# A nanobody against a Luteibacter DUF1311 protein

## The starting pose

The starting design is a 118-residue nanobody that sits across a mostly helical surface of its target, a DUF1311 domain-containing protein from Luteibacter anthropi. Nothing here has been measured in an experiment: the structures are computed, and every outcome is a computational prediction.

Target sequence: MWCKSISAVLLFTTILNSSVALAKQSSADRPAEIGLRLSYQECINASGGVNPAMRDCMSVEFAFQDERLNAVYKKLMGTLVAEEKQLLRNEERSWIRHKDAACSAGDEPGQTDEVTAYDCVVIETARRAQELEHRIGK

Starting nanobody: EVQLVESGGGLVQPGGSLRLSCAASGYTSSIDAMGWYRQAPGKGREFVAAISKGGITSYADSVKGRFTISRDNSKNTVYLQMNSLRAEDTAVYYCAAYVGGPGYRSYWGQGTQVTVSS

Backbone model:
């Protein structure tokens, strides 16, 4: 199950697919658009779909994306006045609750559930970092 | 809960080498990854390198080819070998550990100063 975000755009390509080449490519393009590193895709591809190997890939990419998000959050916070800082703190707490709920592995997760949830966290973290980076440019 | 103890920082000339160590203790069996981060004066903290439980490594572009992260499986310790050091590598270096999957917690060391200066 793929992660969902509070993304304002409703235009998901919930397309049936099989017109093969483009459907596959559009999945790959989405990771690059939110700043997932190429080494992440290469690591996942090399894993052969093995859950522990995929988890290894996810953990090192998450280490990068988590700090990316923390860094941009601090930078954005530094541009705001006191009232706006409080609004951003509240927004980030709400985002954390959303991410935790959306990326839950459930009560009795198997290995595939855990890997799916971890991928969700990586994607949500990268997407949030991009959202905040965009706000600094305004 | 995880505790991290860093060592190995210091003063070194440009072109020199240092090896940082970070020993993890406590609830270490659930550590998914450990990493190194740095913060130079007046800058934000940035990712340097990470290594997963299974040994997959990742590096920032700025250190690739000069720094090597490794781990000692028997001691819950990660190392950062820093070669060909430059003035730009001057920073406080922090070790971090990531415990658990999607509901994870992160733990951080106190930091160790690395200064590259003639």
């Amino acid at each position: 199950m793929w992660c969902k975000s509070i993304s304002a755009v409703l235009l998901f390509t919930t397309i049936l697919n099989s017109s093969v080449a483009l459907a596959k490519q559009s999945s790959a393009d989405r990771p690059a658009e939110i700043g997932l590193r190429l080494s992440y895709q290469e690591c996942i591809n090399a894993s052969g779909g093995v859950n522990p190997a995929m988890r290894d890939c996810m953990s090192v990419e998450f280490a990068f994306q988590d700090e990316r998000l923390n860094a941009v959050y601090k930078k954005l916070m530094g541009t705001l006045v006191a009232e706006e800082k409080q609004l951003l703190r509240n927004e980030e707490r709400s985002w954390i609750r959303h991410k935790d709920a959306a990326c839950s592995a459930g009560d009795e997760p198997g290995q595939t559930d855990e890997v799916t949830a971890y991928d969700c966290v990586v994607i949500e973290t990268a997407r949030r970092a991009q959202e905040l980076e965009h706000r600094i440019g305004k | 809960e995880v505790q991290l103890v860093e060592s190995g920082g210091g003063l070194v000339q440009p072109g020199g080498s240092l090896r940082l160590s970070c020993a993890a203790s406590g609830y270490t069996s659930s550590i998914d990854a450990m990493g190194w981060y740095r913060q130079a004066p007046g800058k934000g903290r940035e990712f340097v390198a990470a290594i997963s439980k299974g040994g997959i490594t990742s590096y920032a572009d700025s250190v690739k080819g000069r720094f090597t992260i490794s781990r000692d499986n028997s001691k819950n310790t990660v190392y950062l070998q820093m070669n060909s050091l430059r003035a730009e590598d001057t920073a406080v270096y922090y070790c971090a550990a990531y415990v658990g999957g999607p509901g994870y917690r992160s733990y951080w060391g106190q930091g160790t100063q690395v200064t590259v200066s003639s």

Numbering runs sequentially along each chain, without an antibody scheme. In CDR1, Asp32 forms a salt bridge with target Arg55, and Ala33 rests on target Ser59. CDR2 gathers around the target's Asp56 and Val60, while CDR3 covers its Phe62, Ala63, Ala117 and Tyr118. Framework residues Tyr37, Arg45 and Phe47 meet the target's Ala63, Phe64 and Glu67.

Each variant changes the nanobody and is compared with the template, meaning the best design so far.

## CDR2 and CDR3 on the target's helices

The first variant combines I51P and G54E in CDR2, and it ranks far worse. In the template, Ile51 only grazes target Val60, while the Gly54 backbone hydrogen-bonds to target Asp56. The variant cannot be placed reliably, so its contacts are unknown. Glutamate may be repelled by Asp56, and proline may distort the strand entering the loop.

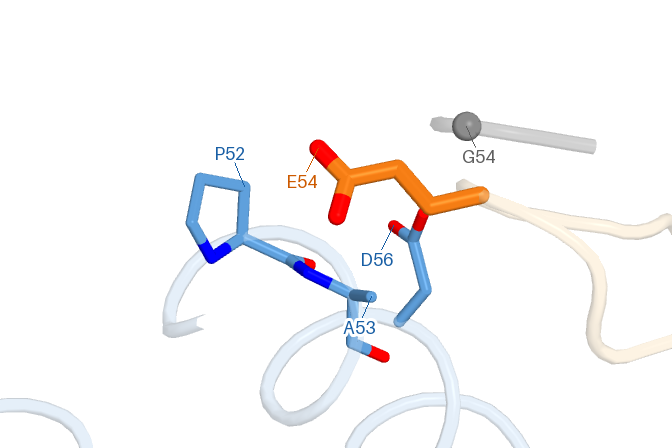
G54E laid onto the template's pose near target Pro52, Ala53 and Asp56, with the old side chain gray, the new one orange and the target blue. In every panel, a dashed line is a polar contact in that particular model; only those that persist from model to model count as bonds in the text.

K53R, S58D, Y98W and P102M together give a large predicted loss, again without a dependable pose. The template's Lys53 hardly meets the target, but Ser58 hydrogen-bonds to target Arg37, Tyr98 lies against target Phe62 and Ala63, and Pro102 against target Ala117 and Tyr118. Tryptophan might crowd its site, though no single change can be blamed.

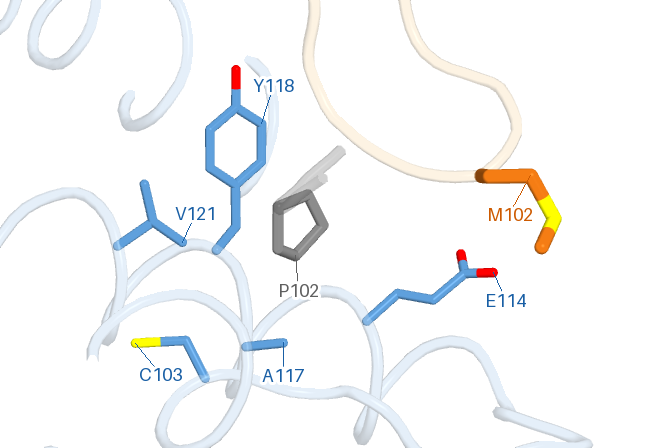
P102M laid onto the template's pose, with target Ala117, Tyr118 and their neighbors.

With G100S, P102R and Y104F in CDR3, the design ranks better and becomes the template. Ser100 hydrogen-bonds to target Arg55, which glycine only brushed. Phe104 keeps the tyrosine's contact with target Phe62 and adds Tyr118 and Val121, a patch suited to a nonpolar ring. Arg102 gives up the proline's contacts and finds no lasting partner. Binder Asp32 also gains hydrogen bonds to target Ser59 and Tyr118 and settles against the latter. This comparison cannot divide the credit.

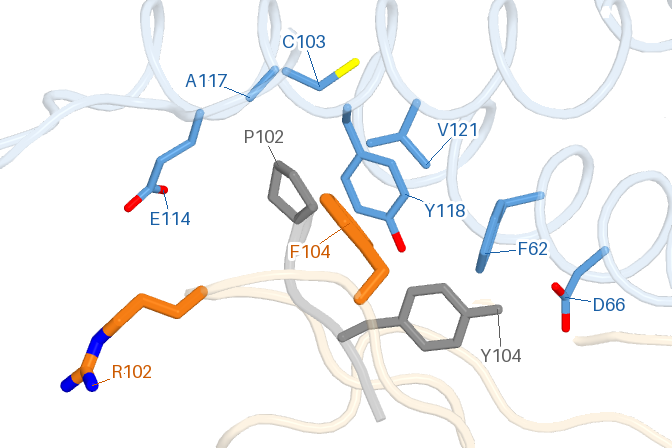
Y104F and P102R, with target residues including Phe62, Ala117, Tyr118 and Val121.

## Around the target's Arg55 and Phe62

The calculation strongly disfavors D32N with Y98R and finds no trustworthy pose. Asparagine resembles the template's Asp32 in shape but lacks the charge for a salt bridge with target Arg55. Arginine replaces a ring that now lies along target Phe62, Ala63 and Asp66, and may suit that partly nonpolar surface poorly.

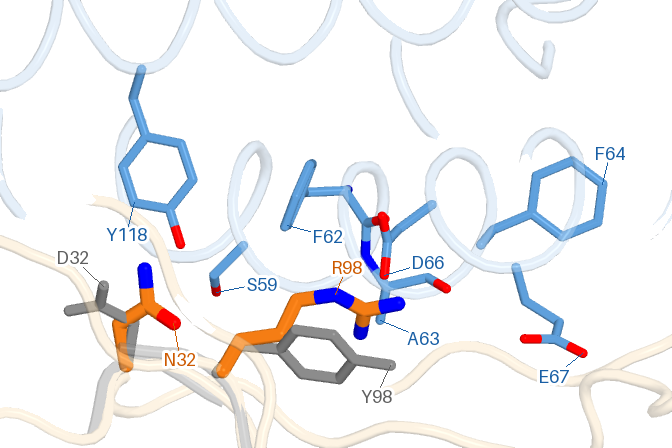
Y98R and D32N laid onto the template's pose, with target residues including Ser59, Phe62, Ala63 and Tyr118.

A variant carrying D32Y, A50P, Y98H and S100L also ranks far worse, with its placement uncertain. It removes both the aspartate and the serine that bond to target Arg55. It also puts proline where Ala50 touches target Val60, and a smaller, more polar ring beside target Phe62. Any of these could contribute.

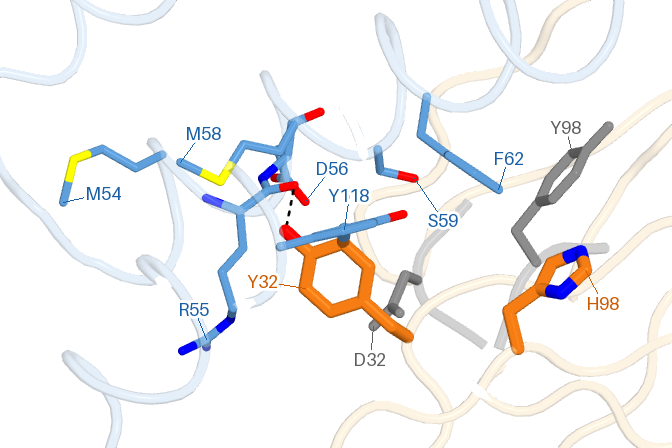
D32Y and Y98H, with target Arg55, Ser59, Phe62, Tyr118 and nearby residues.

Pairing D32F with Y98L brings another large predicted loss and no convincing pose. Phenylalanine cannot reproduce the aspartate's salt bridge to target Arg55 or its side-chain hydrogen bonding. Leucine is hydrophobic but offers target Phe62 no flat ring.

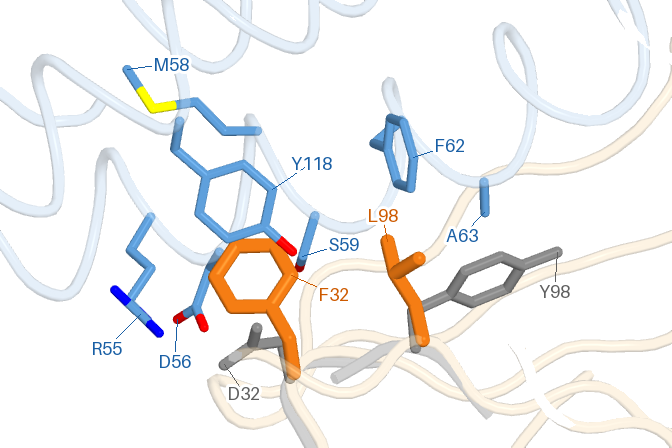
D32F and Y98L laid onto the template's pose, with target residues including Arg55, Phe62, Ala63 and Tyr118.

D32Y with F104Y is heavily disfavored, and its pose is unresolved too. This time Tyr98 is intact, and position 104 merely regains its starting residue beside target Phe62. Suspicion therefore falls on replacing Asp32 with a bulky, neutral ring next to target Arg55.

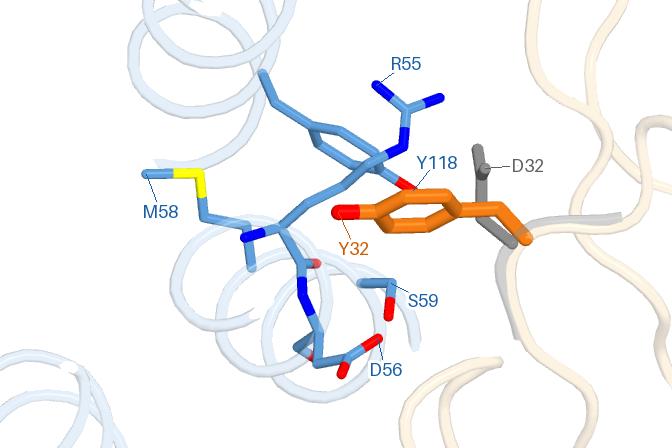
D32Y laid onto the template's pose, with target Arg55, Ser59, Tyr118 and their neighbors.

## From the target's Ser59 to its Tyr118

A33G and I51V together rank far worse. Without the methyl group of Ala33, the binder scarcely reaches target Ser59, while Val51 is as marginal to target Val60 as isoleucine was. Binder Asp32 loses its hydrogen bonds to target Ser59 and Tyr118. A flexible glycine may unsettle its neighbor, although valine could also alter the nanobody's internal packing.

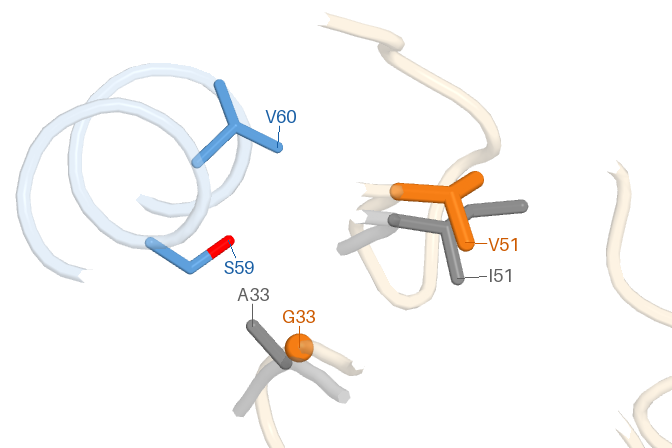
A33G and I51V, with target Ser59 and Val60.

A large predicted loss follows from A33L, F104L and S106D. Leu33 extends from target Ser59 to Val60, and binder Ile56 also reaches that valine. However, Leu104 loses target Val121, and Asp106 drops the serine's faint contact with target Asp66, perhaps through charge repulsion. The same Asp32 hydrogen bonds disappear, as does the one from binder Tyr37 to the target's Ala63 backbone. Position 33 may need a close fit, with alanine about the right size.

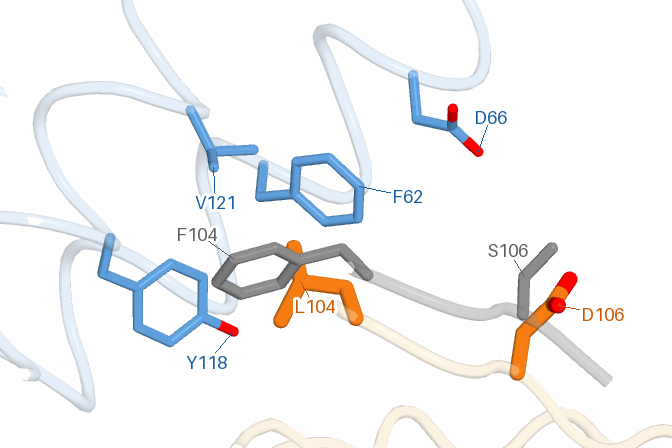
F104L and S106D, with target Phe62, Asp66, Tyr118 and Val121.

Reverting two positions with S100G and F104Y leaves the ranking about level, and the template stays. Gly100 loses the hydrogen bond to target Arg55, and binder Asp32 no longer nestles against target Tyr118. Tyr104 covers target Phe62, Tyr118 and Val121 just as phenylalanine did. This variant differs from the start only by P102R, which suggests that change supplied much of the earlier gain, for reasons the contacts do not reveal.

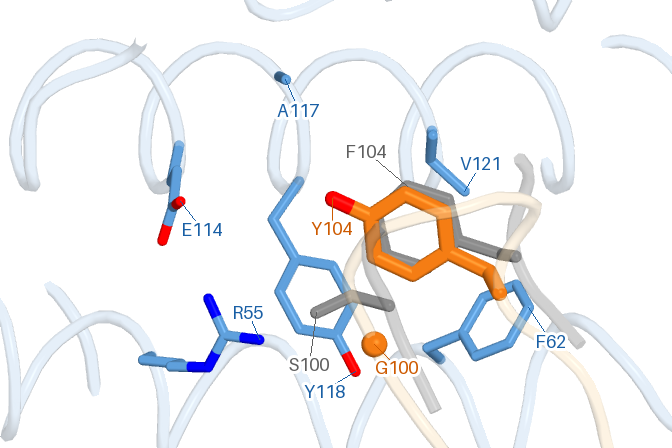
F104Y and S100G, with target residues including Arg55, Phe62, Tyr118 and Val121.

## The CDR2 edge

The combination of I51Y, I56F, Y98F and S106Q is strongly disfavored. Phe56 adds target Cys57 and Val60 to the isoleucine's contacts with Cys43 and Asp56, and Gln106 gains a hydrogen bond to target Asp66. Tyr51 remains peripheral, Phe98 loses touch with target Asp66, and binder Asp32 eases off target Tyr118. These contacts do not explain so large a loss, though the bulkier rings at 51 and 56 may strain CDR2.

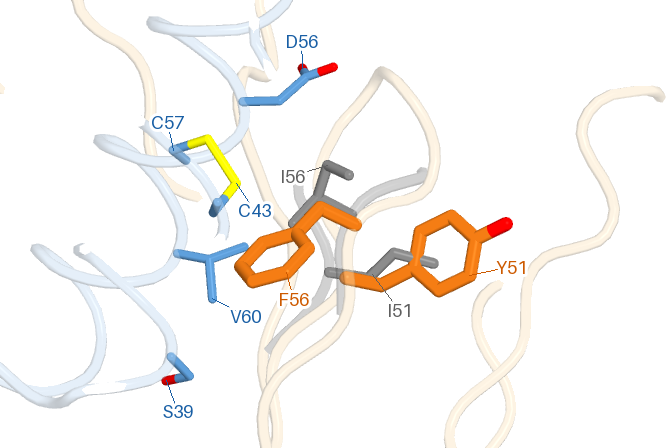
I56F and I51Y, with target Ser39, Cys43, Asp56, Cys57 and Val60.

I56V with S58T yields a predicted gain, and both changes enter the template. Val56 stays against target Asp56 but no longer reaches Cys43. Thr58 preserves the serine's hydrogen bond to target Arg37 and its contact with Val60, and now leans on Arg37 as well. Threonine's extra methyl plausibly fills space while its hydroxyl keeps its partner, but neither change is tested alone.

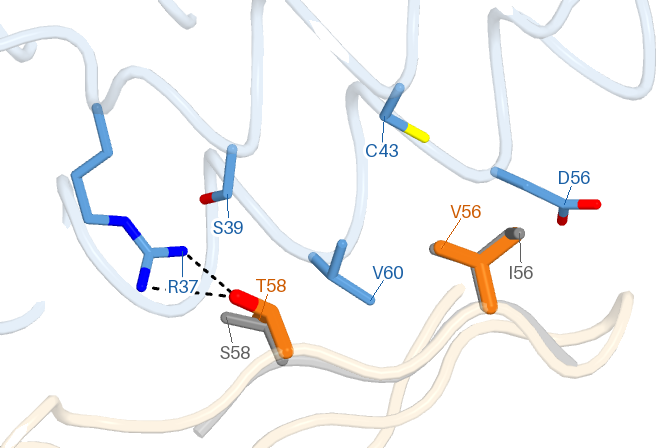
S58T and I56V, with target Arg37, Ser39, Cys43, Asp56 and Val60.

The variant with S52L, K53A and F104L ranks far worse and has no reliable pose. Leucine cannot make the hydrogen bond that Ser52 gives target Asp56, whereas Lys53 had little contact to lose. Leu104 again removes the ring from target Phe62, Tyr118 and Val121, so either leucine is a plausible cause.

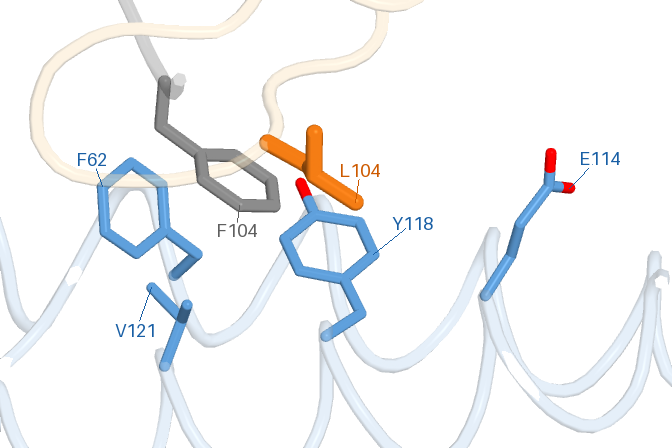
F104L, with target Phe62, Glu114, Tyr118 and Val121.

## Across the three loops

T28I, D32F, T58Q and Y98L produce a large predicted loss, leaving the placement in doubt. Thr28 has no persistent target partner, but glutamine may be too long for the place Thr58 holds by target Arg37. The other two changes repeat an already disfavored pair, removing the charge at target Arg55 and the ring at target Phe62.

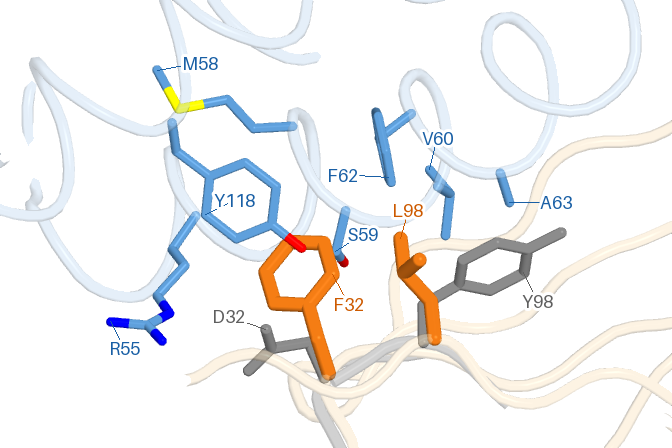
D32F and Y98L laid onto the template's pose, with target residues including Arg55, Ser59, Phe62 and Tyr118.

Changing CDR3 with Y98G, S100Y and F104M ranks far worse. Gly98 loses the tyrosine's contacts, and Met104 leaves the phenylalanine's patch for target Ala63. Tyr100 trades the bond to target Arg55 for one to the target's Glu114 backbone and rests on its Tyr118, where binder Asp32 loses close contact. The new interactions apparently cannot compensate for removing both rings.

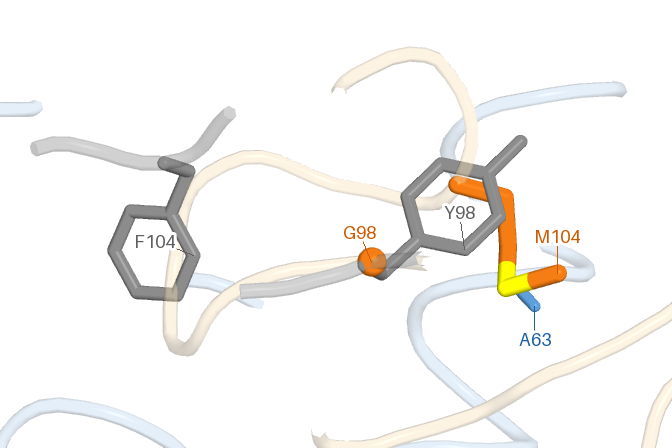
F104M and Y98G near target Ala63, with the old binder laid onto the new pose.

The calculation favors M34V, K53S, Y98F and S100G, and all four are kept. Position 34 stays clear of the target, and Ser53 only skims target Asp56, as lysine did. Phe98 holds target Phe62 and Ala63 but releases Asp66, and Gly100 forgoes the hydrogen bond to target Arg55. Binder Phe47 gains contact with target Glu67, while Phe104 leaves target Phe62 and binder Arg45 approaches the like-charged target Lys74. The contacts offer no clear reason for the gain.

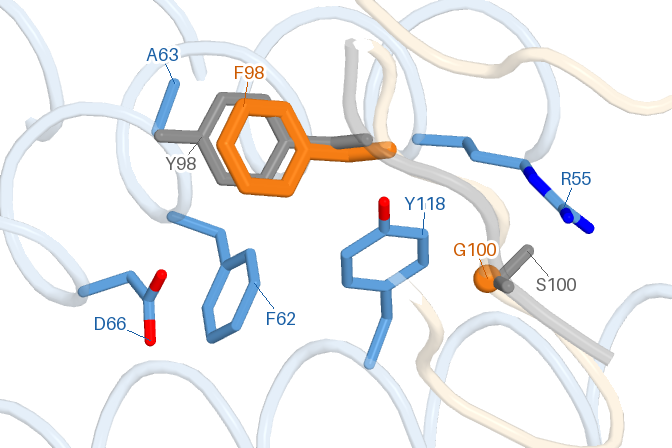
Y98F and S100G, with target Arg55, Phe62, Ala63, Asp66 and Tyr118.

## The resulting interface

That variant is the best overall, ranking far better than the start with a confidently predicted interface. It carries M34V, K53S, I56V, S58T, Y98F, P102R and Y104F. In its final model, Arg102 lies against target Pro109, and Val56 touches target Cys43.

Final nanobody: EVQLVESGGGLVQPGGSLRLSCAASGYTSSIDAVGWYRQAPGKGREFVAAISSGGVTTYADSVKGRFTISRDNSKNTVYLQMNSLRAEDTAVYYCAAFVGGRGFRSYWGQGTQVTVSS

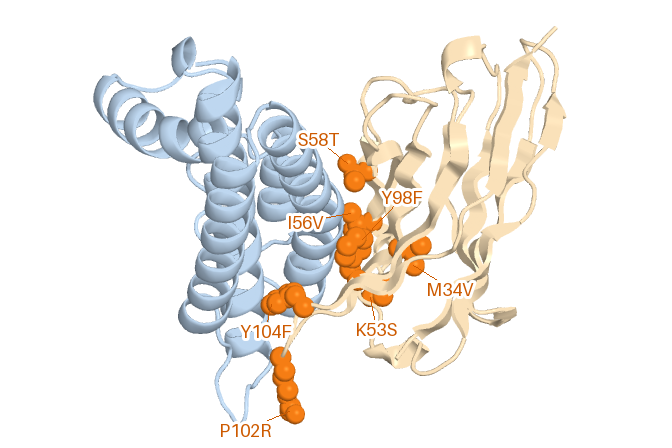
The whole final complex, with the target pale blue, the binder pale orange and side chains that differ from the start as orange spheres.

## What this target wants from a binder

The predictions favor aspartate at binder position 32, paired with target Arg55 and hydrogen-bonded to target Ser59 and Tyr118, with alanine beside it at 33. They favor phenylalanine or tyrosine at 98, over target Phe62 and Ala63, and at 104, over target Tyr118 and Val121. Arginine is preferred to proline at 102, while either glycine or serine serves at 100.

In CDR2, the favored residues are compact: Ser52 and Gly54 bonding to target Asp56, Val56 beside it, and Thr58 meeting target Arg37 and Val60. Framework Tyr37, Arg45 and Phe47 complete the modelled interface at target Ala63, Phe64 and Glu67, although they are never varied.

The calculations argue against replacing Asp32, resizing Ala33, losing the aromatic rings at 98 and 104, or putting proline or bulkier residues at positions 50 to 52, 54 and 56. Because the changes come in groups, these warnings are inferences, best supported for Asp32.